# Designing a minibinder for a Clostridiaceae KOW domain protein

The target is a KOW domain-containing protein from a Clostridiaceae bacterium.

Target sequence: MLKGEFNRGDLVVSVAGHDRGDLLIVLGPESEPSREKAPRYLVADGRRRSVARGKLKKKNGLHLRMTEPGFAPCLPTDLPPPLTQEAYNLDAYLRCLIKDYTAGQNGKKY

Starting minibinder: SKKWEEILEKIRKTDSLEEMKEYIDILLEALKKGEATDEVLNILKKNRPFLIKFGYLKELQKILEEYPLKEENKKQLKEIIKLYKKDQ

This is the structural model for those sequences.
Amino acid sequence: MLKGEFNRGDLVVSVAGHDRGDLLIVLGPESEPSREKAPRYLVADGRRRSVARGKLKKKNGLHLRMTEPGFAPCLPTDLPPPLTQEAYNLDAYLRCLIKDYTAGQNGKKY
Amino acid sequence: SKKWEEILEKIRKTDSLEEMKEYIDILLEALKKGEATDEVLNILKKNRPFLIKFGYLKELQKILEEYPLKEENKKQLKEIIKLYKKDQ
Repeated sequence: MLKGEFNRGDLVVSVAGHDRGDLLIVLGPESEPSREKAPRYLVADGRRRSVARGKLKKKNGLHLRMTEPGFAPCLPTDLPPPLTQEAYNLDAYLRCLIKDYTAGQNGKKY
Repeated sequence: SKKWEEILEKIRKTDSLEEMKEYIDILLEALKKGEATDEVLNILKKNRPFLIKFGYLKELQKILEEYPLKEENKKQLKEIIKLYKKDQ
């Protein structure tokens, strides 16, 4: 697997730019990979980077680091349009999964 | 109905898997009671990723087989189970 390549559903962290350190879920490719260009991905977190609000982020794959492959299964190949119930539900799925992951990293079970 | 719209709004706004599971469980109990099953099934269909996350295949099959559903609702639930299995 080439550096900077990811699959739909991967949990990643941004390692560059003003969103450095943010956890994001890969929604799919934005551009075709090539030998000379790292692929770009659509990413979201169901919060600031929201499908429902049309605020997806496009990230160079080299600016992402894998945190957990296949983290969010069942993502649609074709993203729902903004302001639809399907987009709000997708945001909830992303947001809940990321928060659950973060809670597990910060604490032990009681 | 206003009740189910309120639950849908809570689903849209929560960031807690624990709260989400409670909302999904309320919807599944509503199916068992025969309450507003068209609306409930539509919400469940649109939230299949959570049904899969929570591992609810057997529960959905139990509701289909053991509870008195209207024929239209049986068709809807069968479709949800079919899509669940394809999405796994």

Every structure and binding outcome here is a computed prediction, with no experimental measurement behind it.

## 1. I26E

Only mutations that improve on the template, the best design so far, are worth keeping. Does I26E qualify?

Prediction: It qualifies; modelled binding goes up. Binder position 26, in helix 2, makes no steady target contact as either isoleucine or glutamate, so the contacts do not explain the gain. This design becomes the template.

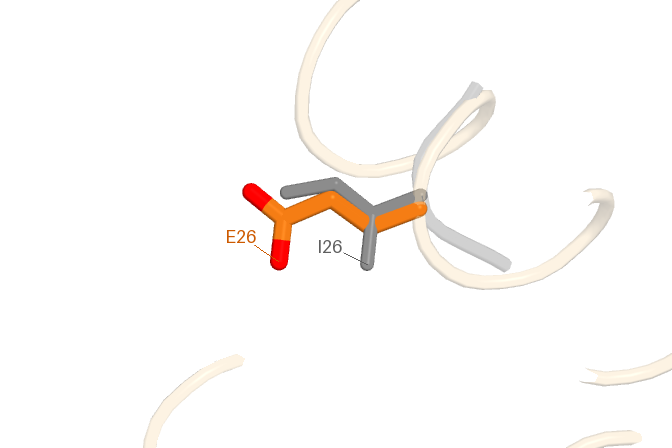
I26E, with the old side chain gray and the new one orange; target residues, blue in these close-ups, are too distant to appear. Here and below, any dashes link polar atoms that lie close in one sampled model; the text goes by what most predictions agree on, which may be fewer bonds.

## 2. R12K+I52L

Which direction does binding move with R12K+I52L?

Prediction: Sharply downward. In binder helix 1, Lys12 keeps arginine's packing against target Tyr88 and its backbone hydrogen bond to Arg95. In helix 3, Leu52 still meets target Cys74 and adds Pro73, while binder Asp87 also reaches Cys74. These contacts offer no clear cause for the drop, and the template stays.

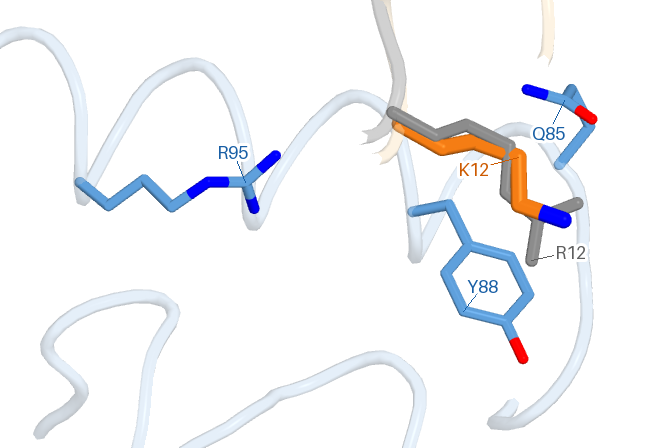
R12K beside target Gln85, Tyr88 and Arg95.

## 3. F50M

Does the F50M design outperform the template?

Prediction: No; it underperforms badly. Phe50, in binder helix 3, rests against target Ala92, Tyr93 and Cys96. Methionine retains only Tyr93, and binder Lys46 loses its contact with target Gln85. A broad, rigid ring probably covers this largely nonpolar helical patch better than a slender, flexible chain.

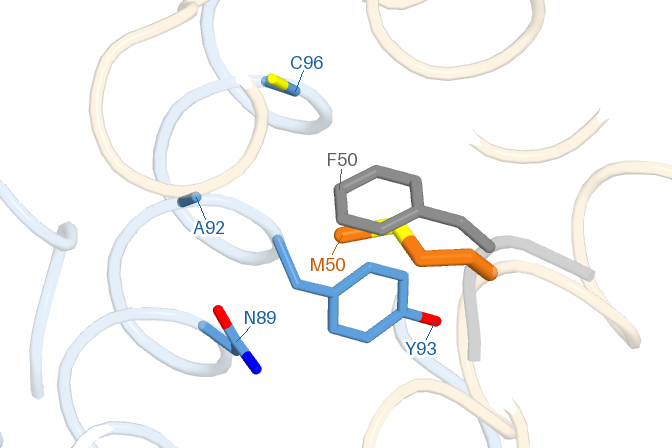
F50M beside target Asn89, Ala92, Tyr93 and Cys96.

## 4. D15N+P49A

Does D15N+P49A qualify as an improvement?

Prediction: It doesn't; expected binding falls steeply, and the binder cannot be placed reliably. In the template, the binder's loop residue Asp15 forms salt bridges with target Arg47 and Lys99, while Pro49 in helix 3 lies against target Cys74 and Tyr93. Asparagine removes the charge and alanine removes the ring, so either could be responsible.

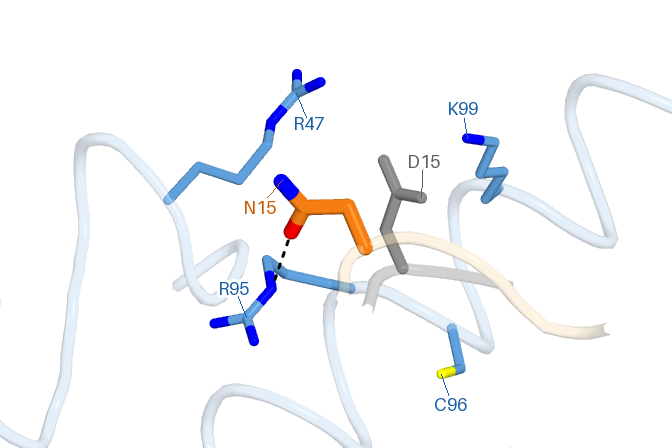
D15N beside target Arg47, Arg95, Cys96 and Lys99.

## 5. D15E+F50A

Which way does D15E+F50A move binding?

Prediction: Downward. Binder Glu15 preserves both salt bridges, though it no longer packs against target Lys99. Ala50 only grazes target Tyr93. Binder Leu17 gains target Leu97, and binder Met20 reaches Ala92 and Tyr93, apparently without making up the loss. Given F50M, the missing ring is the likelier cause, but the glutamate may contribute.

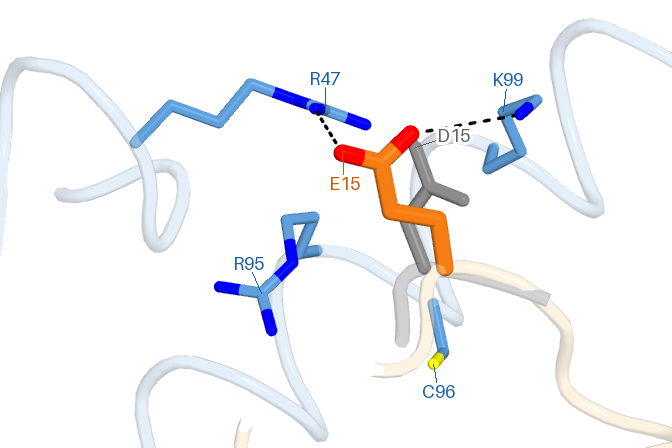
D15E beside target Arg47, Arg95, Cys96 and Lys99.

## 6. L8K+R48Y

Is it fair to say that L8K+R48Y outperforms the template?

Prediction: Yes; it comes out ahead. In binder helix 1, Lys8 gives up leucine's steady contact with target Gln85. In helix 3, Tyr48 settles against the target's loop residue Cys74, where arginine had no lasting contact. An aromatic face against cysteine is a plausible benefit, though neither mutation is tested alone. Both join the template.

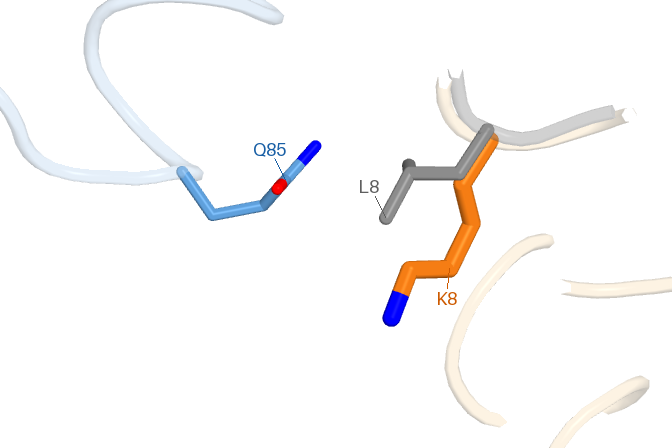
L8K near target Gln85.

## 7. L17F+P49Q

Does L17F+P49Q earn a place in the template?

Prediction: It doesn't; computed binding goes down. In binder helix 2, Phe17 keeps leucine's contacts with target Cys96 and Asp100 and adds Tyr93 and Leu97. Binder Gln49 holds Tyr93 but loses Cys74. Packing also disappears between binder Asp15, Phe50 and Lys53 and target Arg47, Cys96 and Leu97, respectively. Polar glutamine may suit its site less well than proline, but this pair cannot settle that.

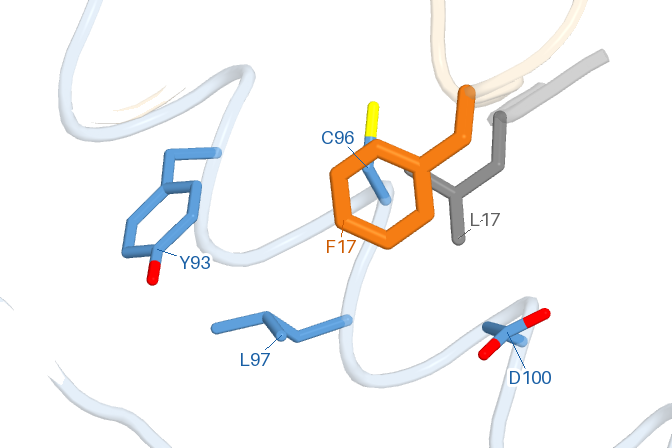
L17F beside target Tyr93, Cys96, Leu97 and Asp100.

## 8. L17F+K46S

Where does binding go with L17F+K46S?

Prediction: Upward. Binder Phe17 spans target Cys96, Leu97 and Asp100. In helix 3, Ser46 trades lysine's salt bridge to target Glu86 for a hydrogen bond to Asn89, whose amide is a natural partner for a hydroxyl.

Binder Asp15 and Lys53 lose the same packing as in design 7, so those losses are evidently tolerable. The contrast casts suspicion on P49Q there, without showing which mutation helps here. L17F and K46S are both carried forward.

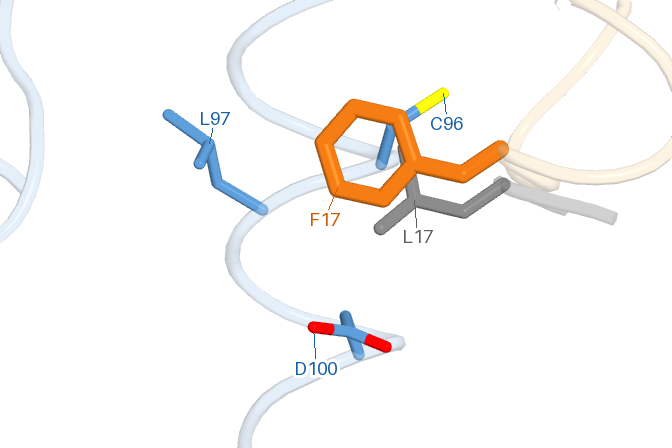
L17F beside target Cys96, Leu97 and Asp100.

## 9. R12N+F50A

Does the R12N+F50A design outperform the template?

Prediction: No; it falls far behind. Binder Asn12 keeps the contacts with target Tyr88 and Arg95 and adds a hydrogen bond to Gln85. Ala50, however, loses Cys96 and scarcely reaches Tyr93, and neighboring Pro49 loses both Cys74 and Tyr93.

Binder Lys8, Phe17 and Met20 pick up target Gln85, Tyr93 and Ala92, respectively. The pattern suggests that Phe50 helps seat helix 3, although R12N may share the blame.

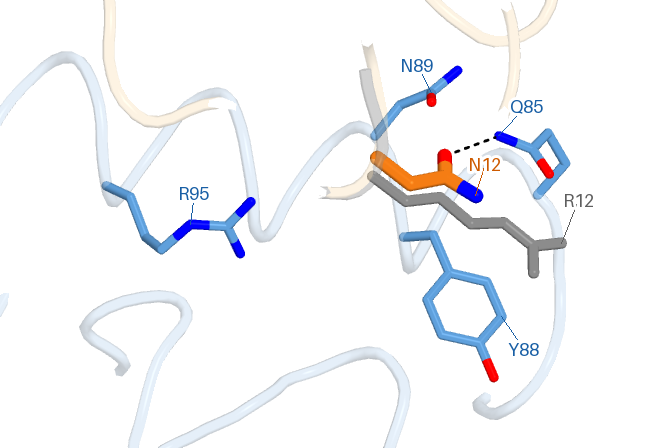
R12N beside target Gln85, Tyr88, Asn89 and Arg95.

## 10. R12Y+P49L

Does R12Y+P49L qualify as an improvement?

Prediction: It doesn't; modelled binding is about flat. Binder Tyr12 keeps the backbone bond to target Arg95 and spreads across Gln85, Tyr88 and Asn89. Binder Leu49 adds target Leu75 and Pro76 to proline's contacts. Binder Phe17 also gains Tyr93, and Ser46 hydrogen-bonds to Gln85. Both sites seem to have room for larger side chains, but wider contact brings no net benefit, and the template stays.

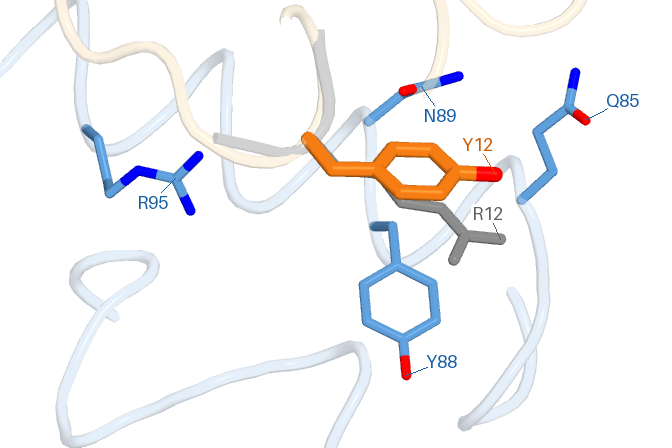
R12Y beside target Gln85, Tyr88, Asn89 and Arg95.

## 11. K13E+K78E

Which direction does binding move with K13E+K78E?

Prediction: Nowhere; it stays roughly level. Binder residue 13, in helix 1, only brushes target Arg95 as either lysine or glutamate. Residue 78, in helix 5, has no steady contact in either form. These charge reversals probably matter little because neither creates a salt bridge to the target, and they are not kept.

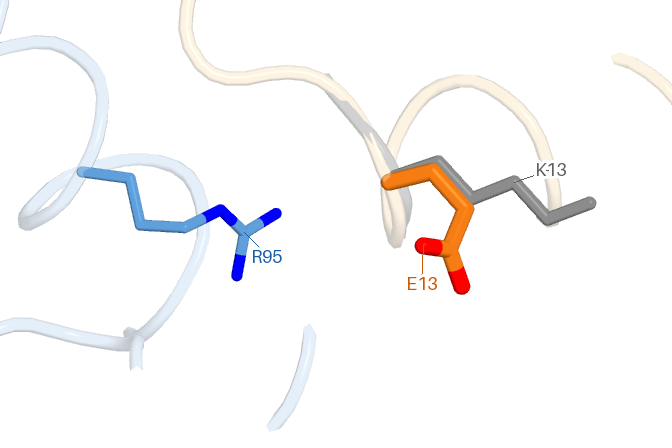
K13E near target Arg95.

## 12. K8R+F17Y

Is it fair to say that K8R+F17Y beats the template?

Prediction: No; it underperforms. Binder Arg8, like lysine, makes only glancing contact with target Gln85. Binder Tyr17 keeps target Cys96 and Asp100 but loses Leu97. The added hydroxyl may sit poorly near that nonpolar side chain, making F17Y the more likely cause, though it is not isolated.

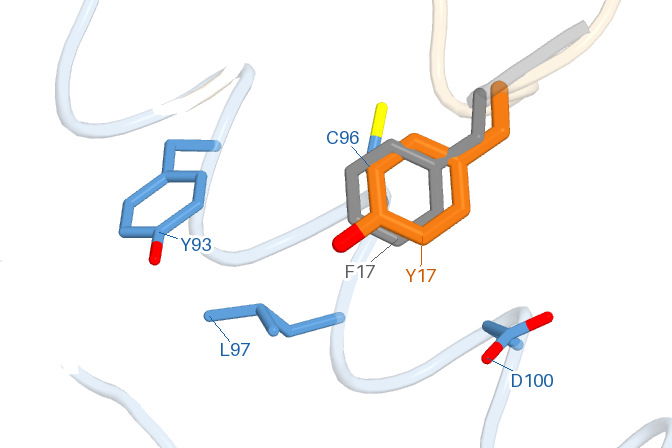
F17Y beside target Tyr93, Cys96, Leu97 and Asp100.

## 13. S16W+S46D

Is S16W+S46D worth keeping?

Prediction: It isn't; expected binding drops sharply, leaving no dependable model of the complex. In the template, the binder's loop residue Ser16 lightly touches target Cys96, and Ser46 hydrogen-bonds to Asn89. Tryptophan could crowd the loop, while aspartate replaces a hydroxyl with a negative charge that target Glu86 might repel. Either explanation remains tentative.

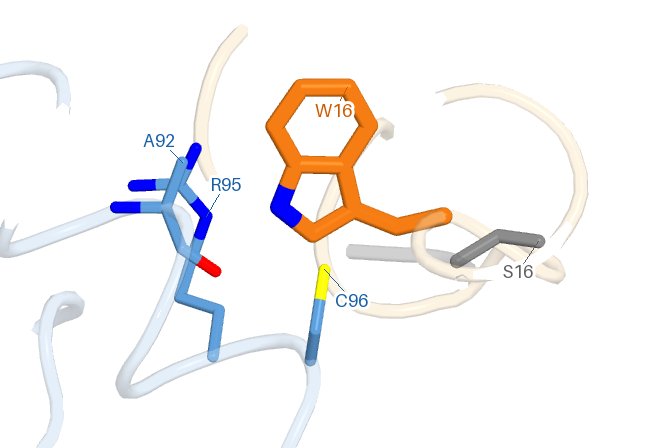
S16W, laid onto the template's pose, beside target Ala92, Arg95 and Cys96.

## 14. D15N+K53D

Which way does D15N+K53D move binding?

Prediction: Far downward, with no reliable placement of the binder. Asn15 again lacks the charge that pairs with target Arg47 and Lys99. In binder helix 3, Lys53 grazes target Asp100, so an aspartate there could bring like charges together. Both D15N designs lose their pose, which suggests that the charge matters, although each carries a second mutation.

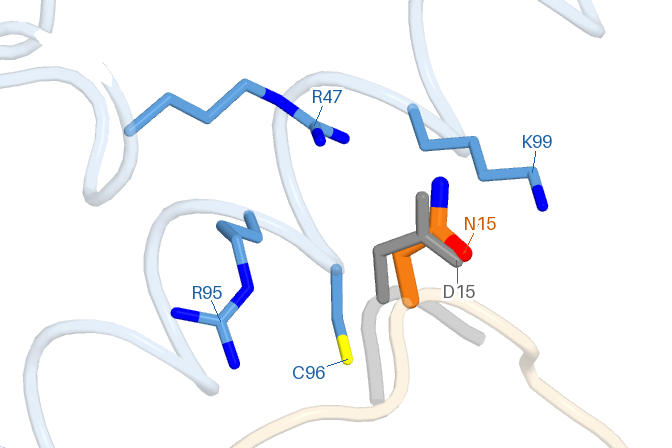
D15N, laid onto the template's pose, beside target Arg47, Arg95, Cys96 and Lys99.

## 15. D15E+S16A

Does the D15E+S16A design outperform the template?

Prediction: No; it does much worse, and its position on the target is uncertain. Binder Glu15 retains the negative charge and forms both salt bridges in design 5, so charge alone cannot explain this. Ser16 has little contact with target Cys96, but its hydroxyl may stabilize the binder loop leading into helix 2. Losing it, lengthening residue 15, or both could misalign that loop.

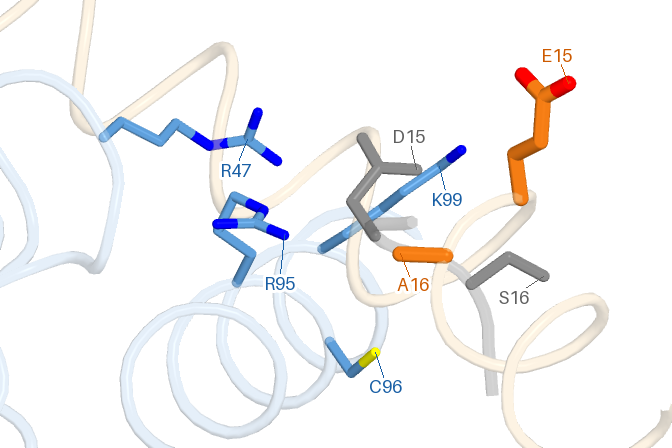
D15E+S16A, laid onto the template's pose, beside target Arg47, Arg95, Cys96 and Lys99.

## 16. N47Y

Does N47Y qualify as an improvement?

Prediction: It doesn't; computed binding falls a long way. In binder helix 3, Tyr47 lies against target Asn89 just as asparagine does. Binder Ser46 gains a backbone hydrogen bond to Asn89, and Phe50 gains Ala92. The loss belongs to this one mutation, yet the contacts do not explain it; the ring may simply be too bulky for the site.

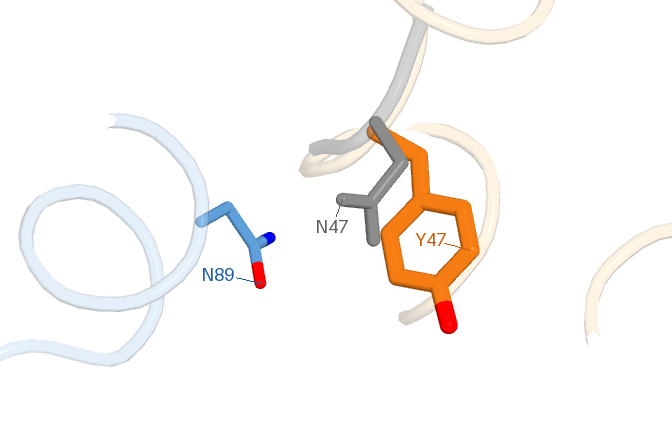
N47Y beside target Asn89.

## What this target favors

Design 8 is the best overall, carrying L8K+L17F+I26E+K46S+R48Y. It is predicted to bind far better than the starting design, with a confidently modelled interface.

Final sequence: SKKWEEIKEKIRKTDSFEEMKEYIDELLEALKKGEATDEVLNILKSNYPFLIKFGYLKELQKILEEYPLKEENKKQLKEIIKLYKKDQ

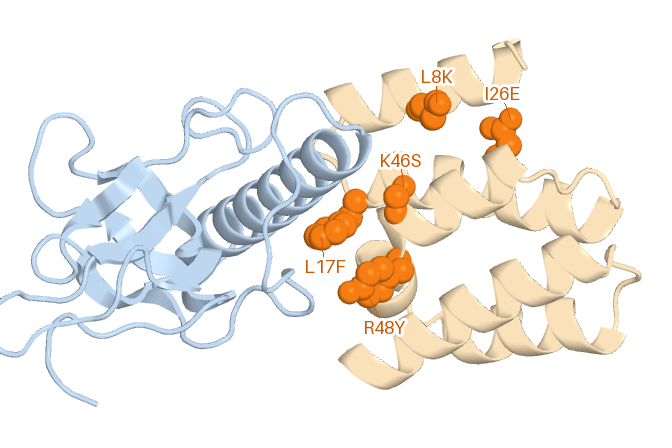
The final complex, with the target pale blue, the binder pale orange and the side chains that differ from the start as orange spheres.

The predictions favor nonpolar cover for the target's helical patch at Tyr93, Cys96 and Leu97. Binder Phe50 has the clearest support, since methionine alone is much worse and both alanine designs decline. Phe17 extends the cover to Leu97, which tyrosine misses. Binder Pro49 links Tyr93 to Cys74, and leucine appears tolerable there alongside R12Y.

Around that patch, the models favor a negative charge at binder position 15, preferably aspartate, facing target Arg47 and Lys99, with Ser16 left beside it. Small, neutral polar residues, Ser46 and Asn47, suit target Asn89. Binder Arg12 rests on target Tyr88 and, like Thr14, forms a backbone hydrogen bond to Arg95; the bond from position 12 survives every substitution tried. Glu26, Lys8 and Tyr48 arrive in improved designs, but none has a steady contact in the final interface.

The predictions argue against shrinking Phe50 or placing tyrosine at binder position 47. Less certainly, because the mutations come in pairs, they discourage disturbing the Asp15 and Ser16 loop, using glutamine or alanine at 49, or putting aspartate at 46 or 53. Extra contacts alone are no guarantee of better predicted binding.